Designing an antibody Fv against Listeria glycerol-3-phosphate dehydrogenase

The target sequence from Listeria glycerol-3-phosphate dehydrogenase is: MVQKNIDAFIEKKAKEGNNRFGWSLAEGRELAKRYGSNIDHVFTYAQEHKENGTSSLPNSLYAQLHYAIYQEAVIHPVDFLLRRTGYLLFDMPYLLEWKEEVIEDMNNLFQWDAQTKEQLIAELQTQIDDAREPADWH

The starting Fv is: VH: QVQLVQSGAEVQKPGASVKVSCKASGYSLADYLINWVRQATGQGLEWMGWMYLDKGYKGYAQKFQGRVTLTRNTSISTAYMELTSLRSEDTAVYYCATINLRPPGGAFRFEYWGQGTLVTVSS VL: DIQLTQSPSSLSASVGDSVTITCRASQGIINNLAWYQQRPGKVPEVLIYAASNLQSGVPSRFSGSGSGTDFTLTISSLQPEDVATYYCQKFLPIPFTFGQGTRLEIK

Computed backbone of the complex, before any changes:
């Protein structure tokens, strides 16, 4: 009974993400598991991205980033990419593909001074270096 | 219980500088974002800038860029706001205020405010 | 920069009334908006954050609503201690701009 209710919730939210934002069903299931009932807040930011249209981030990544910022007061790229989403540990290729755009989107919001921006980039790079295997990782 | 205690009132001449301190207690430096706001007598609130004391991250309102400098002394949990090239229109009460960054209570709002520091600029 | 315009600039109402103050952003800010009360001679105090969340310890007669560009603060059953100036504030993107304020008096 409890497992069927969790599975039904996940499928319902995956279908909503697909219908509203074009998310794949697989990604929608992943996000429904990650955010639970808070996924409705993530949908709010996905909707804003769809209507605003100014960021080059994928819709689902934008939505997660802005959820972390606005709802949880995240101010560090590392907190988002490691602690909130886990991409640094579990999807390094995706992180490497989008990390510059995440940083730029955050900078558009926070307008960091040059020293602060350099420091945040260096902190992220340190975590990336600590997590990577030599040479055979793409 | 977070407390923000500011330095005392100041009187300055036009062209001078002022440095207001804000000592924070009750939380770790990693848990909050310090903001500076001013209010001229009988007027509204004007945001000046923010600083994350733990690592020194900061940002400024464009109006104050070049005249305001935010600094910190982490060993005494104190933030400083220095405003240079003072003019009579800089006469105001200057507040520090916090955003709580600590989950689950983290959210953008100025939750705690210092008592304010009156800065008077007159010849 | 995104501007916030509050309406009305001032109002007068009786104890027990329901009053509404509005805040309009020049561009969409989703729900990244807070409301503050500043009683005469006091520092500002947060009432509402994220457009609709009541701050702990604030009476339930205060409520917030809205998203995007149009936001409201409602005070139901106005009390004598509600005499204050009320401010909205947006956060990201910076600057963390305040509205110009709404002065509330009891008649």
């Amino acid at each position: 009974m409890v497992q069927k209710n969790i599975d039904a919730f996940i499928e319902k939210k995956a279908k909503e993400g697909n219908n509203r934002f074009g998310w794949s069903l697989a990604e929608g299931r992943e996000l429904a598991k990650r955010y639970g009932s808070n996924i409705d807040h993530v949908f709010t930011y996905a909707q804003e991205h769809k209507e605003n249209g100014t960021s080059s981030l994928p819709n689902s990544l934008y939505a997660q980033l802005h959820y972390a910022i606005y709802q949880e007061a995240v101010i560090h790229p590392v907190d988002f990419l490691l602690r909130r989403t886990g991409y640094l540990l579990f999807d390094m290729p995706y992180l490497l593909e989008w990390k510059e755009e995440v940083i730029e989107d955050m900078n558009n919001l926070f307008q960091w001074d040059a020293q602060t921006k350099e420091q945040l980039i260096a902190e992220l790079q340190t975590q990336i270096d600590d997590a990577r295997e030599p040479a055979d990782w793409h | 219980q977070v407390q923000l205690v500011q330095s005392g009132a100041e009187v300055q001449k036009p062209g001078a500088s002022v440095k207001v301190s804000c000592k924070a207690s009750g939380y770790s430096l990693a848990d909050y974002l310090i903001n500076w706001v001013r209010q001229a007598t009988g007027q509204g609130l004007e945001w000046m800038g923010w600083m994350y004391l733990d690592k020194g991250y900061k940002g400024y309102a464009q109006k104050f860029q070049g005249r305001v400098t935010l600094t910190r002394n982490t060993s005494i949990s104190t933030a400083y706001m220095e405003l240079t090239s003072l003019r009579s229109e800089d006469t105001a009460v200057y507040y520090c205020a916090t955003i709580n960054l600590r989950p689950p209570g983290g959210a953008f709002r100025f939750e705690y405010w210092g008592q304010g520091t009156l800065v008077t600029v007159s010849s | 920069d995104i501007q916030l315009t509050q309406s009305p600039s001032s109002l007068s109402a009786s104890v027990g009334d329901s009053v509404t103050i509005t805040c309009r952003a020049s561009q969409g800010i989703i729900n990244n908006l807070a409301w503050y009360q500043q009683r005469p001679g006091k520092v500002p105090e947060v009432l509402i954050y994220a457009a609709s969340n009541l701050q702990s310890g604030v009476p339930s007669r205060f409520s917030g609503s809205g998203s995007g560009t149009d936001f409201t603060l409602t005070i139901s059953s106005l009390q004598p201690e509600d005499v204050a100036t009320y401010y909205c504030q947006k956060f990201l993107p910076i600057p963390f701009t305040f509205g110009q304020g709404t002065r509330l008096e009891i008649k």

The site is largely helical. Target Y45, E48 and Y70 face the light chain, while A73, I75, H76 and the stretch from D113 to E123 face the heavy chain. Both chains meet target F110. Numbering is sequential along each chain, without an antibody numbering scheme. All structures, and all judgments of whether binding rises, falls or holds, are computed rather than measured.

1. The first design carries light-chain I94F. This CDR-L3 isoleucine packs against target F110 and Q111, and its backbone hydrogen-bonds to L109 and Q111. Predicted affinity is higher, making this the best design so far. Phenylalanine keeps all these contacts, and heavy-chain L101 now reaches target A73. The larger ring probably covers the same surface more fully.

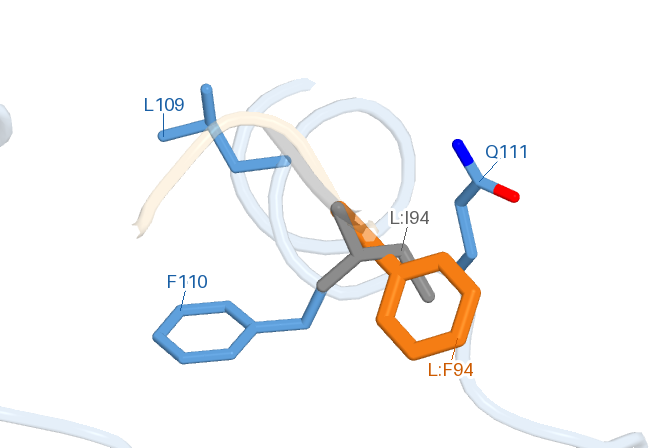
Light-chain I94F beside target L109, F110 and Q111, with the old side chain gray, the new one orange and target residues blue. Each close-up shows one of several predicted models, with close polar atoms joined by dashes; some don't hold up in repeat predictions, and the text doesn't count them.

2. Next, heavy-chain R102E/E111F joins light-chain I30H. Neither heavy-chain residue has a steady target contact, while I30 rests against target Y45, E48 and Y70. The calculation strongly disfavors the combination. Histidine keeps that packing and adds a hydrogen bond to E48, but heavy-chain L101 loses target A73, and F108 loses I69 and F110. The charge changes may disturb CDR-H3, although no mutation is tested alone.

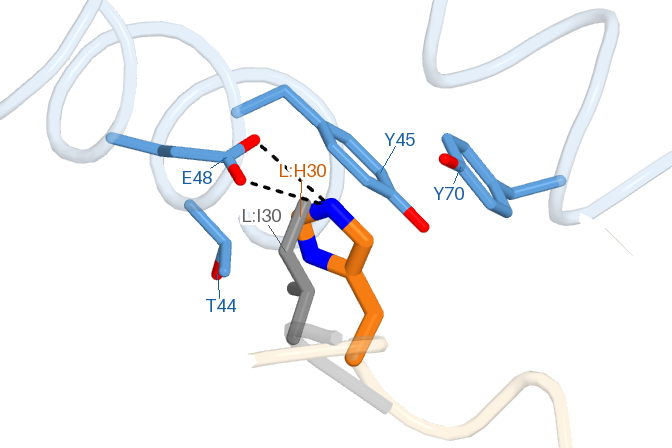
Light-chain I30H with target T44, Y45, E48 and Y70.

3. Heavy-chain Y52S/N100W is combined with light-chain P93Y. Y52 packs against target I75 and H76, N100 grazes A73, and P93 lies against L109. Predicted affinity is much lower. No reliable bound arrangement emerges, so there are no new contacts to interpret. Removing one ring and inserting two elsewhere may spoil the fit.

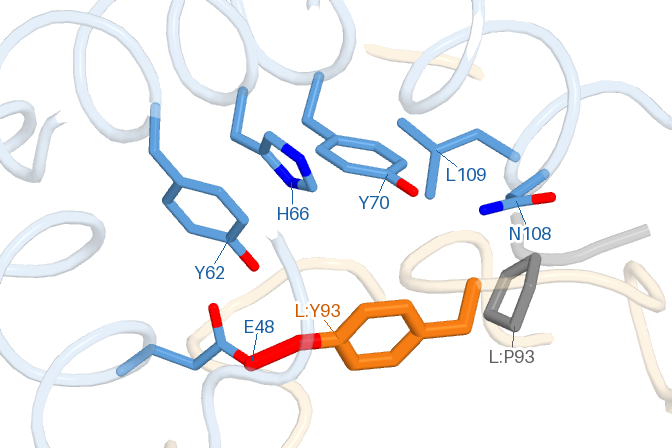
Light-chain P93Y with target E48, Y62, H66, Y70, N108 and L109.

4. This design pairs heavy-chain K55Q with light-chain I30V/N31S. K55 only brushes target Q119, I30 touches Y45, E48 and Y70, and N31 hydrogen-bonds to Y45. Predicted affinity is essentially unchanged, and the mutations are not kept. Valine retains Y45 and E48, while glutamine and serine make no lasting contact. The lost interactions apparently contribute little.

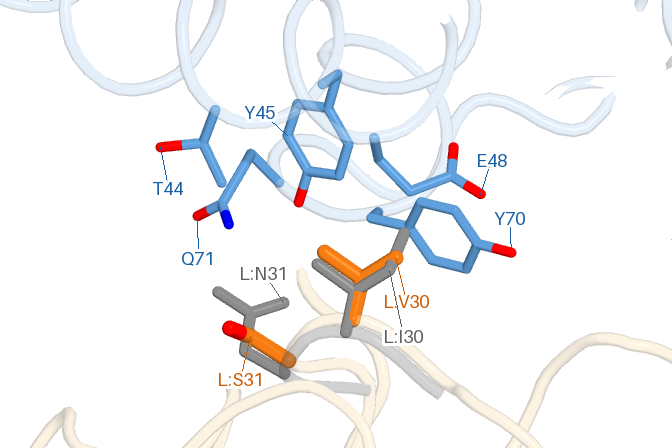
Light-chain I30V/N31S near target T44, Y45, E48, Y70 and Q71.

5. Heavy-chain N100D puts a negative charge on a CDR-H3 residue that only skims target A73. The calculation disfavors it. Aspartate finds no steady partner, and heavy-chain L101 slips away from A73. An uncompensated charge may unsettle the loop.

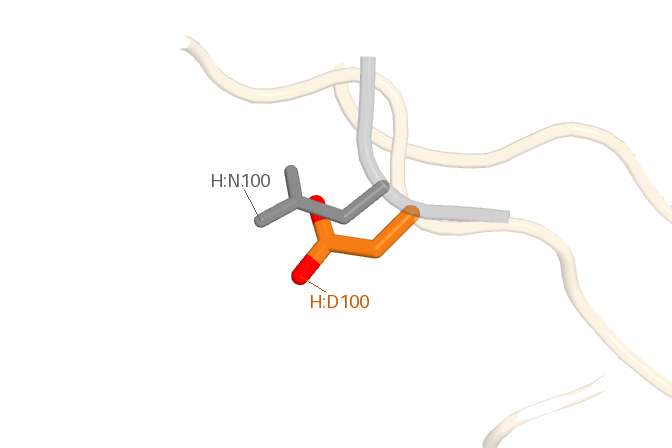
Heavy-chain N100D, with no target residue close enough to be drawn.

6. Heavy-chain L33T replaces a CDR-H1 leucine in marginal contact with target I75. Predicted affinity holds about level, so design 1 remains the best design so far. Threonine is equally peripheral. Heavy-chain Y52 loses target H76 and light-chain N31 loses its bond to Y45, while CDR-H2 gains contacts elsewhere, with no evident net effect.

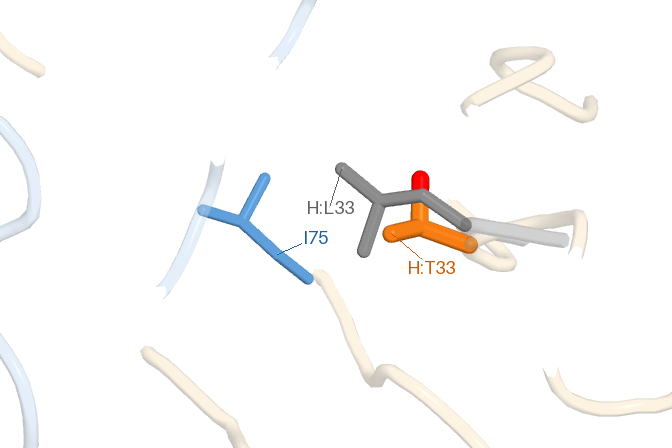
Heavy-chain L33T beside target I75.

7. Heavy-chain L101Y enlarges a CDR-H3 residue that packs against target A73 and I75. Predicted affinity is far lower. Tyrosine keeps both contacts, reaches V74 and hydrogen-bonds to H76, while light-chain F94 loses its backbone bond to Q111. The contacts do not readily explain so large a drop, though the rigid ring may strain the fit.

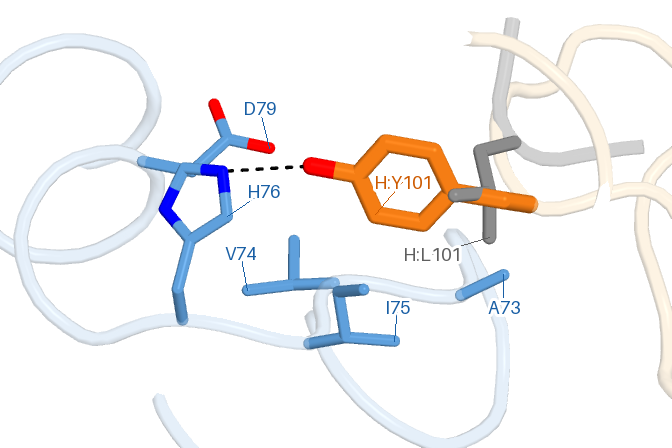
Heavy-chain L101Y with target A73, V74, I75, H76 and D79.

8. Heavy-chain L33V/L101H/F108R changes three nonpolar residues. L33 grazes target I75, L101 covers A73 and I75, and F108 packs against I69, A73 and F110. This design is disfavored by the calculation. The Fv shifts, valine stays marginal, and histidine touches I75 and bonds to the A73 backbone. Arginine merely brushes Y70 and Q71, so lost hydrophobic packing is a plausible cause.

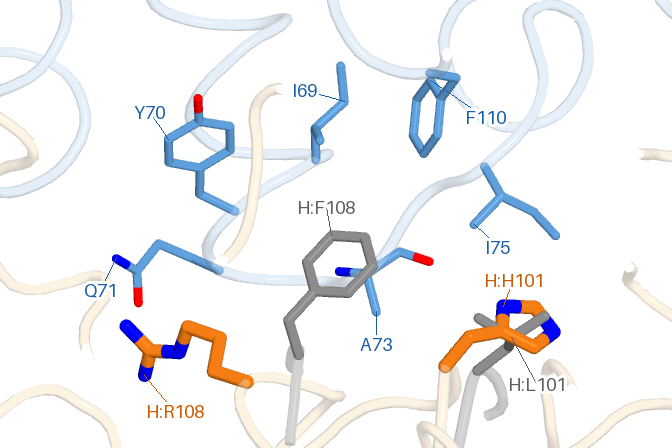
Heavy-chain L101H/F108R among target I69, Y70, Q71, A73, I75 and F110.

9. Here heavy-chain Y57N/G106S accompanies light-chain P93Y. Y57 lies along target T116, Q119 and L120 and hydrogen-bonds to E123, G106 skims Q71 through A73, and P93 touches L109. The calculation weighs heavily against this design. As in design 3, the Fv has no dependable placement. The shared P93Y is a suspect, but both designs also remove a contacting tyrosine.

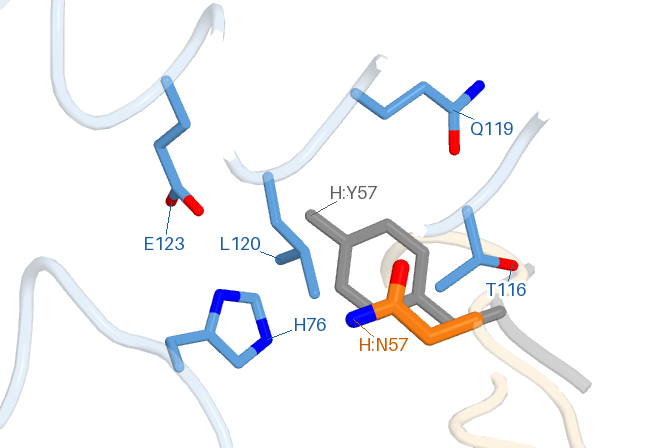
Heavy-chain Y57N with target H76, T116, Q119, L120 and E123.

10. Heavy-chain P104G replaces a CDR-H3 proline that has no steady target contact. The calculation favors it, and it joins light-chain I94F in the best design so far. Glycine makes no contact either, but heavy-chain A107 now packs against target Q71 and forms a backbone hydrogen bond with it, while L101 loses A73 and F108 loses I69. Added flexibility probably lets the loop settle differently.

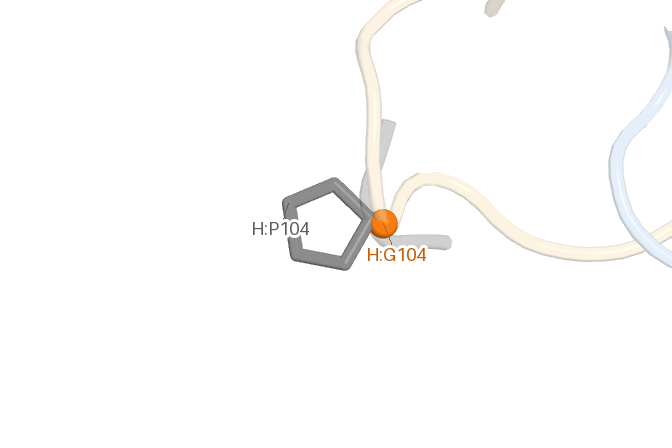
Heavy-chain P104G, with no target residue near enough to appear.

11. Heavy-chain Y57H/L101M/F108W comes next. Y57 touches target H76, T116, Q119 and L120 and bonds to E123, L101 touches I75, and F108 touches A73 and F110. Predicted affinity is lower. Methionine and tryptophan broaden their contacts, and histidine bonds to H76 but gives up Q119 and E123. Heavy-chain A107 also leaves target Q71. These losses may outweigh the gains, though the three effects cannot be separated.

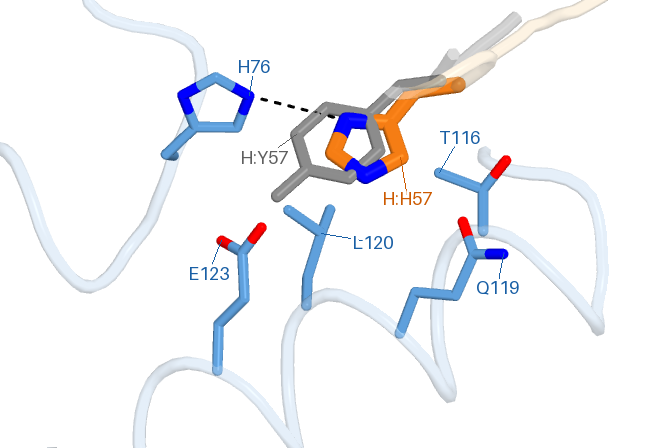
Heavy-chain Y57H beside target H76, T116, Q119, L120 and E123.

12. Heavy-chain F108N swaps the ring lying against target A73 and F110 for a small amide. The result is a much lower predicted affinity. Asparagine only grazes Y70, and heavy-chain A107 loses target Q71. This single mutation suggests that the patch needs a sizable hydrophobic side chain, consistent with design 8.

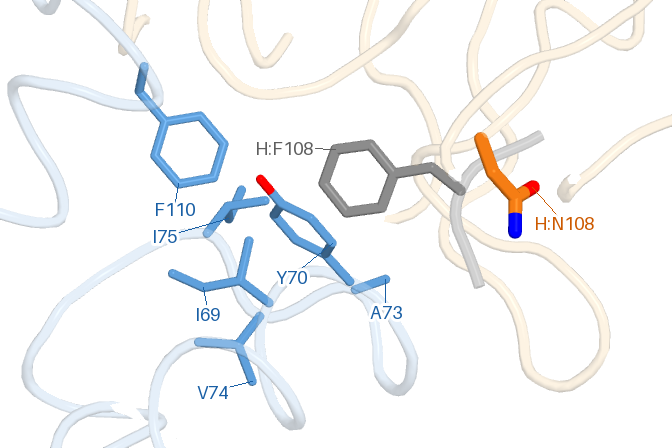
Heavy-chain F108N with target I69, Y70, A73, V74, I75 and F110.

13. Heavy-chain I99T is tried with light-chain I30H/F96G. I99 brushes target A73, I30 packs against Y45, E48 and Y70, and F96 has no steady contact. Predicted affinity is higher, and all three enter the best design so far. Histidine trades Y70 for a hydrogen bond to E48, while threonine and glycine make no lasting contact. Heavy-chain W50 gains a bond to the target F110 backbone and K58 gains one to the D113 backbone, although A107 leaves Q71. Smaller side chains may let the Fv reseat. I30H also appears in design 2, so its own contribution is uncertain.

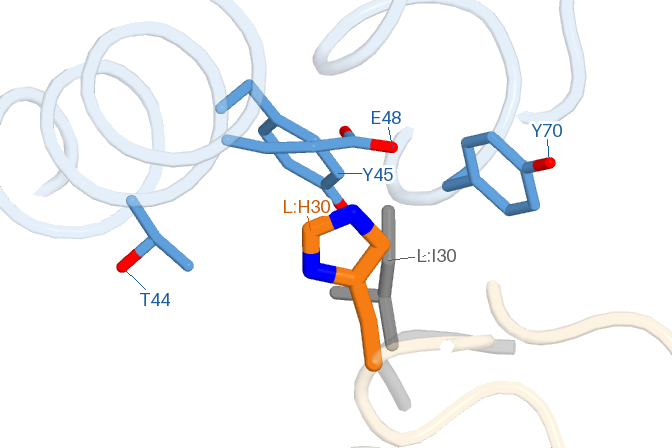
Light-chain I30H beside target T44, Y45, E48 and Y70.

14. Heavy-chain K58Y alters a CDR-H2 lysine that forms a salt bridge with target D113 and hydrogen-bonds to Q115, with backbone bonds to D113 and T116. The calculation disfavors the change. Tyrosine packs against and hydrogen-bonds to D113, but the other interactions vanish, and heavy-chain Y60 loses D113. A flexible, positive side chain seems better suited to this acidic spot.

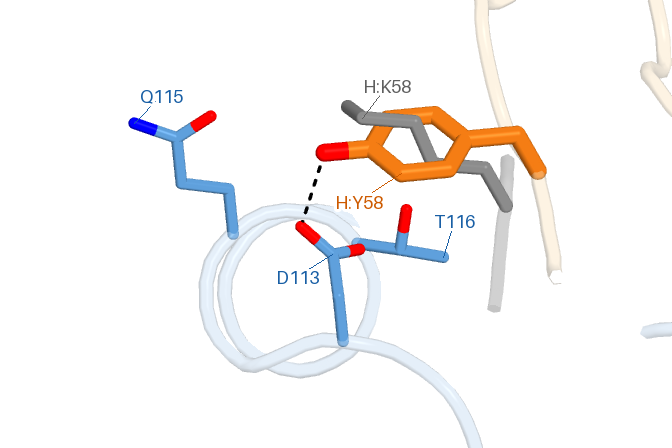
Heavy-chain K58Y with target D113, Q115 and T116.

15. Heavy-chain Y52N is combined with light-chain L92M/P93I. Y52 touches target I75, L92 packs against Y70, L109 and F110, and P93 touches L109. Predicted affinity is far lower. Asparagine has no steady contact, methionine keeps only Y70, and isoleucine merely skims Y70, N108 and L109. Lost nonpolar packing on both chains is the likely cause.

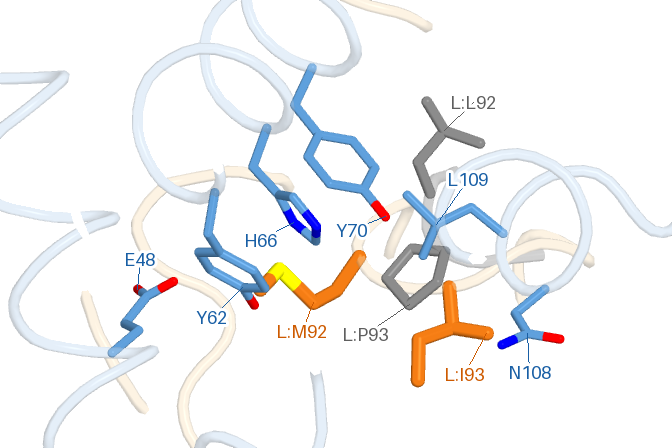
Light-chain L92M/P93I near target E48, Y62, H66, Y70, N108 and L109, with the old binder laid onto the new pose.

16. Heavy-chain L101E introduces an acid where leucine packs against target A73 and I75. It is disfavored by the calculation. Glutamate keeps only I75, although heavy-chain F108 gains target I75 and F110. Holding a charge against nonpolar surface probably costs more than this packing returns.

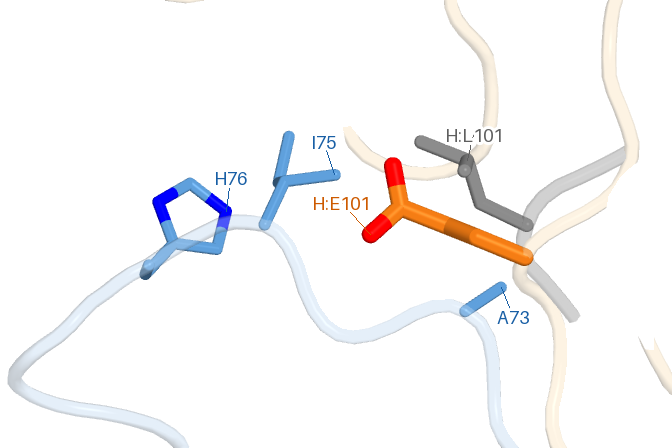
Heavy-chain L101E with target A73, I75 and H76.

Design 13 is the best overall, carrying heavy-chain I99T/P104G and light-chain I30H/I94F/F96G. Its interface is modelled with confidence, and its predicted affinity is much higher than that of the starting Fv.

Its sequence is: VH: QVQLVQSGAEVQKPGASVKVSCKASGYSLADYLINWVRQATGQGLEWMGWMYLDKGYKGYAQKFQGRVTLTRNTSISTAYMELTSLRSEDTAVYYCATTNLRPGGGAFRFEYWGQGTLVTVSS VL: DIQLTQSPSSLSASVGDSVTITCRASQGIHNNLAWYQQRPGKVPEVLIYAASNLQSGVPSRFSGSGSGTDFTLTISSLQPEDVATYYCQKFLPFPGTFGQGTRLEIK

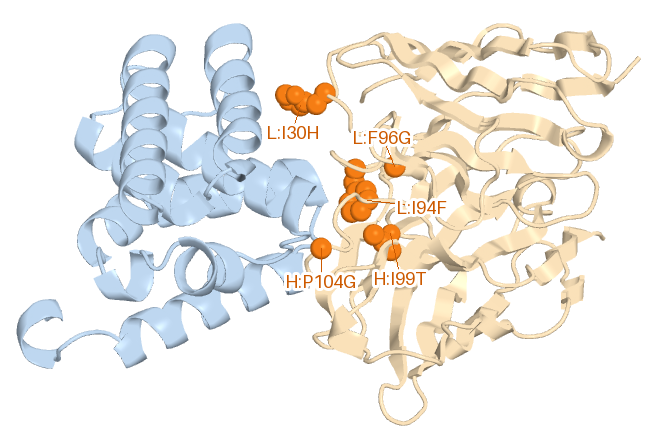
The final complex, with the target pale blue, the binder pale orange and side chains that differ from the start as orange spheres.

Against this target, the predictions favor well-fitted hydrophobic side chains at the center: heavy-chain F108 and L101 over target I69, A73 and I75, and light-chain F94 against target F110 and Q111. Heavy-chain W50, never varied, also packs on target F110. Keeping heavy-chain Y52 and Y57 and light-chain L92 and P93 looks prudent, although each is changed only in combination.

At the polar edges, the predictions favor heavy-chain lysine 58 opposite target D113 and accommodate light-chain histidine 30 beside target E48. They favor glycine at heavy-chain 104, and smaller residues at heavy-chain 99 and light-chain 96 as part of a group. They disfavor acids at heavy-chain 100 and 101, tyrosine at heavy-chain 58 and 101, and a small polar residue at heavy-chain 108, even when the replacement adds a contact.